# Mutating a minibinder against a Nocardioides Mur ligase domain protein

The target is a Mur ligase domain-containing protein from Nocardioides sp.

Target sequence: MEGSDVAAGLSARPVRPPLTPFRQIVDWLAAEAPVHADGDPTTLITGISLNSTRIVPGDLYAALPGAFTHGAEFARQALASGAVAVLTDSVGATMVPTGTPVAVVDAPRPLLGSLAAKI

Starting binder: SEEYKRKFEELIKIIKEIYNYLEKYVGKLSKEEILEKVGEFYDKAKEIYAGNEDLAYRFQRAFEILAEAFLFP

Folding the sequences together gives this model.
């Protein structure tokens, strides 16, 4: 636990995170699974969240199916909070507002860790 | 650099191993057993990213996302 320099770096979100165009997100996803994408490929992503109440402006919102609700049911809230694109499955895609950059894969959950590391 | 790319690829592999382990055993093993094994994966990652703040940050972001992903099954 005591590695103060490492821990300090680990807890800090960069002031100016890297910018990742939506096209790049789609390309990374396509290397792992079949993907369907729609919307502006030049939209810039700076982060990722799967919790619609913790959106940081510039986030890709990962909308996952749940036991009783689908995360895409909160896509409008995520966008209103500053999310700029959505990653979801085919069910969730039906809930995303028209015109939103959206990437659709059968199973988003196993892809999230590696995607987060790349962003 | 090629060293950076190699280490990043090793970290991606660990991230995927953690995901696969959690998907298989969450809800089937005790919290203590899961934390012990995940801790082993984390320790391997620490050796890989040692001294590189960018790699540490990227791994830890991924780890946070993995933790959240298993809160929203």
């Amino acid at each position: 636990m005591e590695g103060s320099d490492v821990a300090a770096g680990l807890s800090a979100r960069p002031v100016r995170p890297p910018l990742t165009p939506f096209r790049q997100i789609v390309d990374w996803l396509a290397a792992e699974a079949p993907v369907h994408a729609d919307g502006d490929p030049t939209t810039l992503i700076t982060g990722i969240s799967l919790n619609s109440t913790r959106i940081v402006p510039g986030d890709l919102y990962a909308a996952l199916p749940g036991a009783f609700t689908h995360g895409a049911e909160f896509a409008r809230q995520a966008l209103a909070s500053g999310a700029v694109a959505v990653l979801t499955d085919s069910v969730g895609a039906t809930m995303v507002p028209t015109g939103t950059p959206v990437a659709v894969v059968d199973a988003p959950r196993p892809l999230l860790g590696s995607l987060a590391a790349k962003i | 650099s090629e060293e950076y790319k190699r280490k990043f690829e090793e970290l991606i592999k660990i991230i995927k191993e953690i995901y696969n382990y959690l998907e298989k055993y969450v809800g089937k093993l005790s919290k203590e057993e899961i934390l012990e094994k995940v801790g082993e994966f984390y320790d391997k990652a620490k050796e890989i990213y040692a001294g590189n703040e960018d790699l540490a940050y990227r791994f830890q972001r991924a780890f946070e996302i993995l933790a959240e992903a298993f809160l929203f099954p």

Every structure and binding outcome here comes from computer prediction, not from measurement.

Mutant 1. What does I12V + Y49W + R61M + P73L do to the starting binder? I12 rests against the target's S114, and R61 grazes its G47, I48, A116 and I119. Y49 and P73 make no lasting contact. Result: The combination is predicted to weaken binding sharply, and no reliable complex emerges. Shortening I12 may loosen the fit, but any of the four mutations could be responsible.

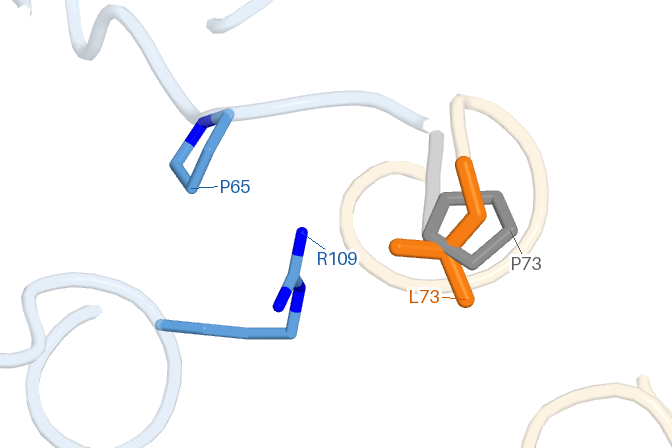
P73L near the target's P65 and R109, with the old side chain in gray, the new one in orange and target residues in blue. In every panel, a dashed line is a polar contact in that particular model; the text goes by what most predictions agree on, which may be fewer bonds.

Mutant 2. Does F72Y matter? F72 sits in the binder's C-terminal loop, with no consistent hold on the target. Result: Adding this hydroxyl is predicted to weaken binding. Y72 finds no partner either, and although the binder's F59 now meets the target's A117, the contacts do not explain the loss.

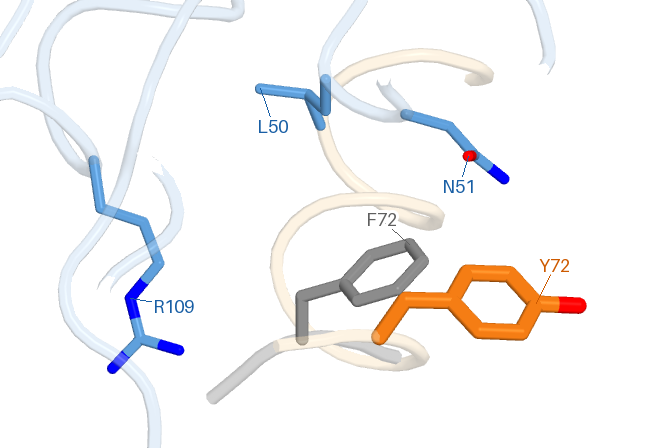
F72Y with the target's L50, N51 and R109.

Mutant 3. How does Y19F + A56I + I65E + L66N fare? In helix 1, Y19 lies against the target's R109 and P110. In helix 3, I65 nestles among the target's I48, L112 and A116, L66 covers its G113, and A56 makes no regular contact. Result: Predicted binding weakens greatly, with no dependable placement of the binder. Putting a charge and a polar amide on a greasy surface is a plausible cause, though neither is tested alone.

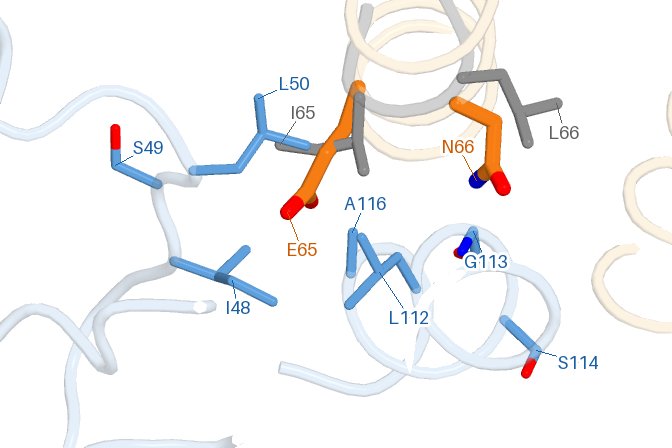
I65E + L66N laid onto the earlier pose, with target residues including I48, L112, G113 and A116.

Mutant 4. What happens with I15T + Y19S + R61N + A69M? I15 touches the target's G113, Y19 its R109 and P110, and R61 the fringe of the site. The backbone of A69 hydrogen-bonds to the target's R109. Result: This set is predicted to weaken binding. The binder shifts: T15 keeps G113, but S19 only skims P110 and N61 only skims A116. M69 reaches the target's L64, R109 and L112, while the binder's E23 pairs with R109 and its I65 gains L50. Losing the broad tyrosine ring may outweigh those additions.

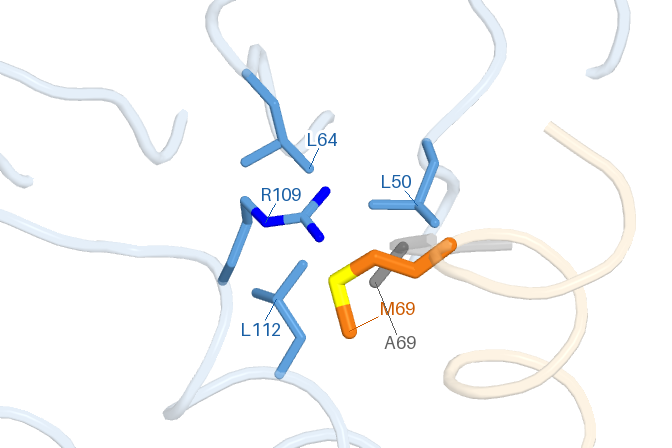
A69M with the target's L50, L64, R109 and L112, the old binder laid onto the new pose.

Mutant 5. What about I15F alone? The binder's I15 sits in helix 1, directly against the target's G113. Result: A large drop in binding is predicted, and the complex cannot be modelled with confidence. Glycine has no side chain, so it lets a neighboring helix come very close. A rigid phenyl ring probably needs more room than that approach leaves.

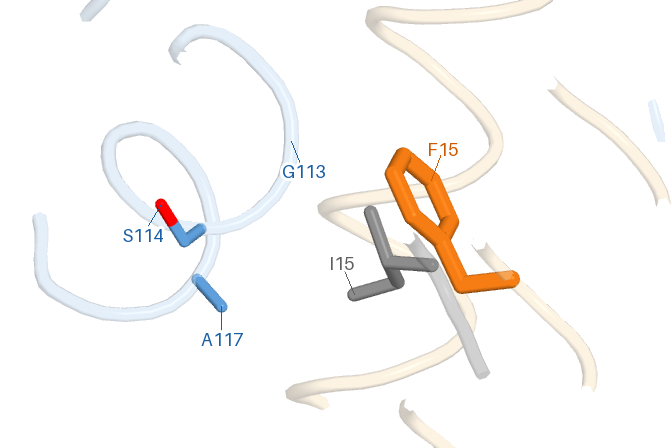
I15F with the target's G113, S114 and A117.

Mutant 6. What does A69L do? A69, near the end of binder helix 3, engages the target's R109 through a backbone hydrogen bond. Result: The mutation is predicted to strengthen binding, making this the best design so far. L69 keeps that bond and settles against the target's L50, R109 and L112, and the binder's I65 picks up L50 too. Leucine likely fills a hydrophobic space that alanine is too short to reach.

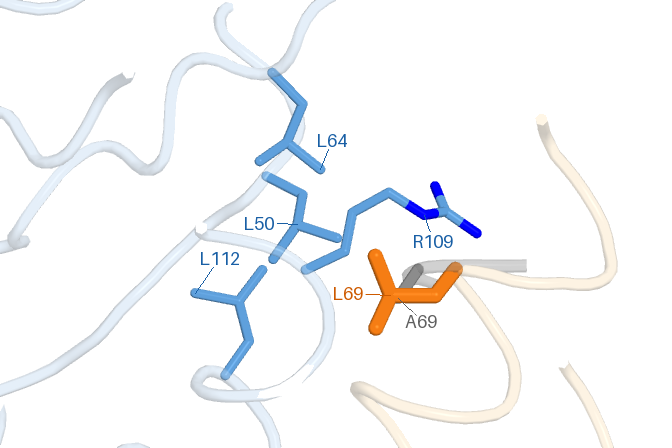
A69L with the target's L50, L64, R109 and L112.

Mutant 7. How does the A69L design respond to F8K + K16N + Y57E + L69A? F8 leans on the target's A117 and K118, K16 forms a salt bridge with its E32, and L69 has the contacts just described. Y57 has no stable partner. Result: Binding is predicted to weaken severely, leaving no trustworthy pose. Reverting L69 presumably gives back its gain, but the starting binder docks with alanine there. The other mutations, which remove a ring contact and a charge pair, probably contribute.

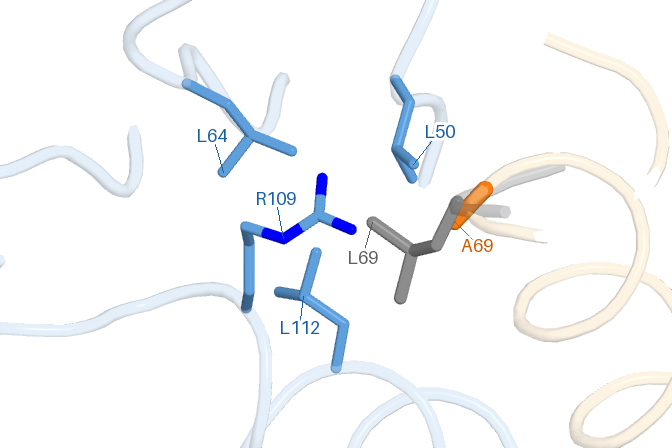
L69A laid onto the earlier pose, with the target's L50, L64, R109 and L112.

Mutant 8. What comes of F8Y + E53Q + A62V + F70I? F8 meets the target's A117 and K118, and E53 makes a salt bridge to its R13. A62 fits against the target's G113 and A117, while F70 brushes its R109. Result: These mutations are predicted to weaken binding greatly, and the binder's position becomes uncertain. Branched valine may crowd the close fit at position 62, although the other changes cannot be ruled out.

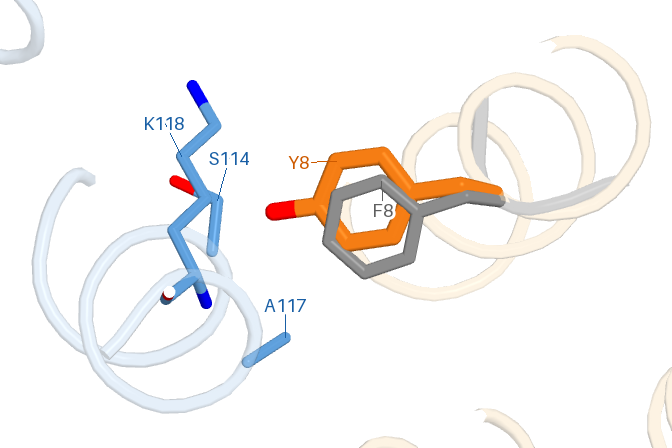
F8Y laid onto the earlier pose, with the target's S114, A117 and K118.

Mutant 9. What is the effect of R61K + F63Y? Both are in binder helix 3, where R61 now rests on the target's I119 and F63 has no persistent contact. Result: The pair is predicted to strengthen binding, and both mutations join A69L in the best design so far. K61 keeps the positive charge but only lightly touches the target's A116 and I119, and Y63 stays out of the interface. The contacts reveal neither why this helps nor which mutation matters.

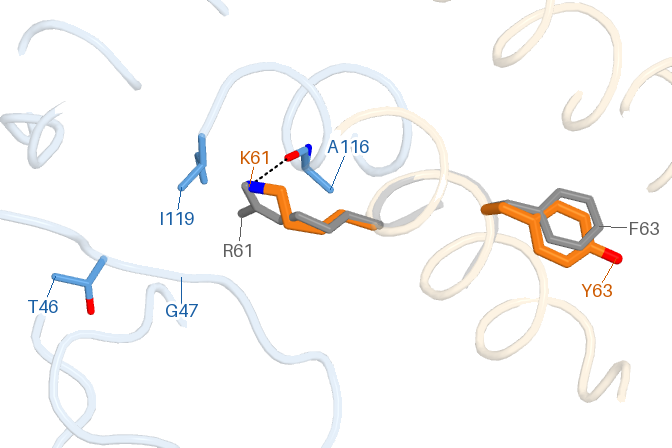
R61K + F63Y with the target's T46, G47, A116 and I119.

Mutant 10. Does K16R make a difference? The binder's K16 pairs with the negatively charged E32 of the target. Result: Predicted binding is essentially unchanged, and lysine stays. R16 preserves the salt bridge, though it also brings its charge near the target's positive K118. Either basic side chain seems able to serve E32.

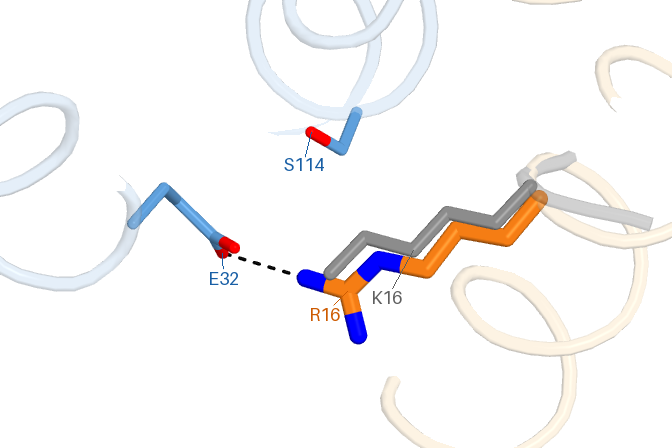
K16R with the target's E32 and S114.

Mutant 11. What follows from I12S + Y19A + R58F + E68Q? I12 contacts the target's S114, and Y19 its R109 and P110. R58 lies along the target's A117 and hydrogen-bonds to the backbone of A117 and K118. E68 touches the target's L50 and forms a salt bridge with its R54. Result: Binding is predicted to be far weaker, with no convincing docked structure. Phenylalanine cannot supply arginine's hydrogen bonds, glutamine lacks the charge, and helix 1 loses bulk. These losses may well add up.

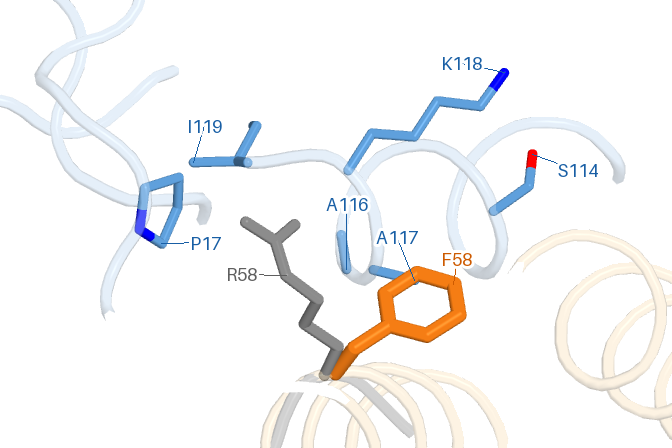
R58F laid onto the earlier pose, with target residues including A117, K118 and I119.

Mutant 12. What does E53Q + E68A do? In the best design so far, E53 sits against the target's P14, while E68 spans its L50 and R54. Result: Removing both acids is predicted to weaken binding heavily, and no reliable arrangement is found. Alanine can neither pair with R54 nor cover much of L50, which could explain it. However, E53Q also appears in mutant 8, so it remains a suspect.

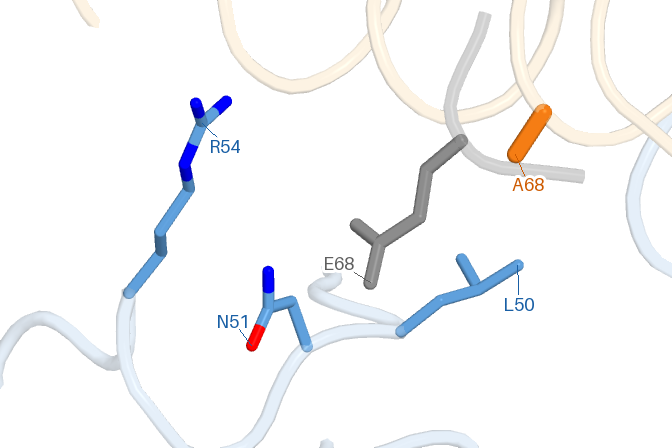
E68A with the target's L50, N51 and R54.

Mutant 13. How about I12V + F70V? I12 lies against the target's S114, and F70 makes only glancing contact with its R109. Result: The two smaller side chains are predicted to weaken binding dramatically, and the model cannot place the binder with confidence. Every mutant that shortens I12 fares badly, as does each that replaces F70, but neither changes alone. Lost packing, at the interface or within the binder, is a reasonable guess.

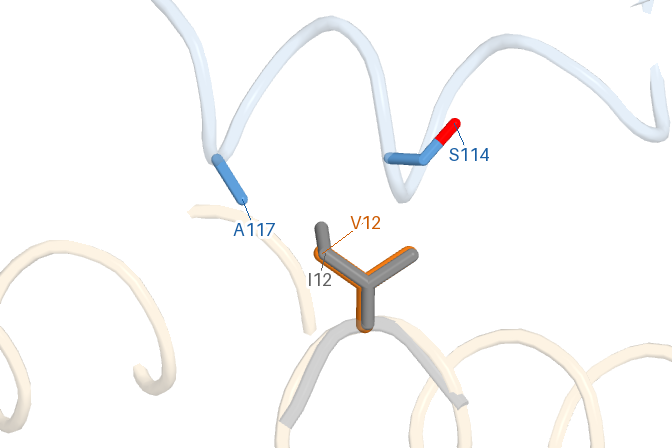
I12V laid onto the earlier pose, with the target's S114 and A117.

Mutant 14. What happens with I34L + E40K + D43E + A67L? The first three positions are in binder helix 2 and the fourth is in helix 3. None holds a steady contact with the target. Result: Together they are predicted to strengthen binding, and all four are carried into the best design so far. The new residues also stay clear of the target, so contacts offer no explanation. The effect may be indirect, perhaps through steadier helices, since glutamate suits a helix better than aspartate.

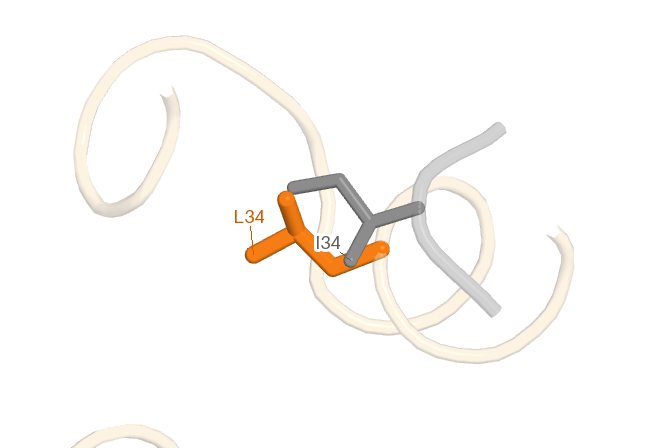
I34L, with no target residue close enough to be drawn.

Mutant 15. What does K16Y do? K16 still reaches from binder helix 1 to form its salt bridge with the target's E32. Result: This single swap is predicted to weaken binding drastically, and no credible complex remains. Tyrosine is uncharged and bulky. Since arginine is tolerated here, the position probably needs a positive charge on a flexible side chain.

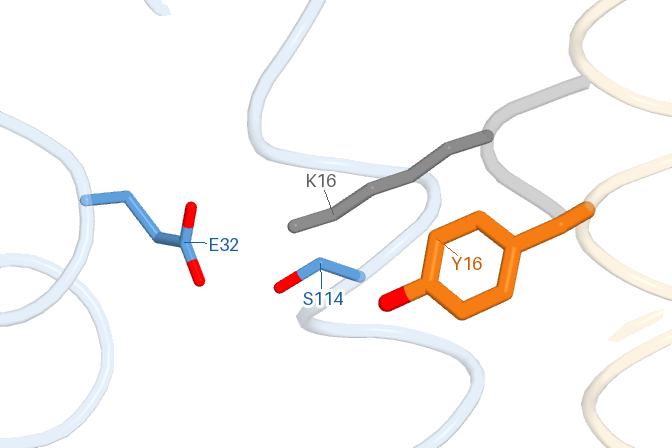
K16Y with the target's E32 and S114.

Mutant 16. Does I65M change anything? The binder's I65 occupies the hydrophobic patch formed by the target's I48, L50, L112 and A116. Result: Binding is predicted to stay about the same, so isoleucine is kept. M65 touches the same residues, suggesting that the patch accepts more than one shape of nonpolar side chain.

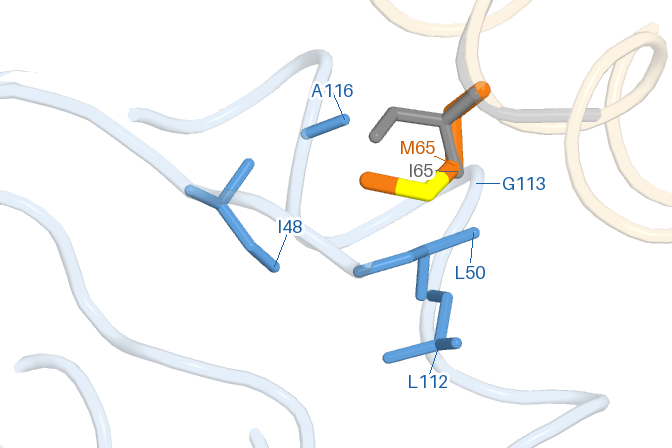
I65M with the target's I48, L50, L112, G113 and A116.

The best design overall is mutant 14, which carries I34L + E40K + D43E + R61K + F63Y + A67L + A69L and is predicted to bind far more strongly than the starting binder.

Final binder: SEEYKRKFEELIKIIKEIYNYLEKYVGKLSKEELLEKVGKFYEKAKEIYAGNEDLAYRFQKAYEILLELFLFP

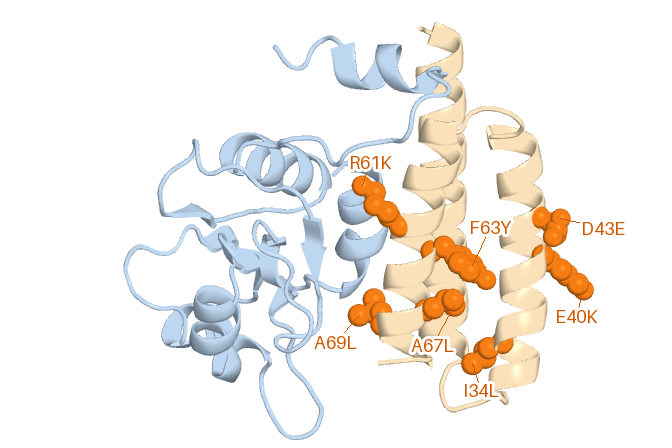
The final complex, with the target in pale blue, the binder in pale orange and side chains that differ from the start as orange spheres.

The predictions favor a binder that lays helices 1 and 3 along the target helix running from R109 to K118. They favor nonpolar side chains over the neighboring patch of I48, L50, L112 and A116: isoleucine or methionine at binder position 65, and leucine at 69, the only gain traced to a single mutation. Around the target's G113, the modelled fit is close, using the binder's I15, A62 and L66.

At the edges, the predictions favor lysine or arginine at binder position 16, facing the target's E32. The final model also keeps F8 on the target's A117 and K118, I12 on S114, Y19 on R109 and P110, Y57 on V15 and E68 on L50, with R58 bonding to the backbone of A117 and K118. These binder residues are changed only in groups, so their individual importance is less certain.

The clearest things to avoid, by these predictions, are phenylalanine at binder position 15 and tyrosine at 16, with a smaller penalty for tyrosine at 72. Combinations that put polar residues at 65 and 66, shrink I12 or Y19, or remove the acids at 53 and 68 are also disfavored.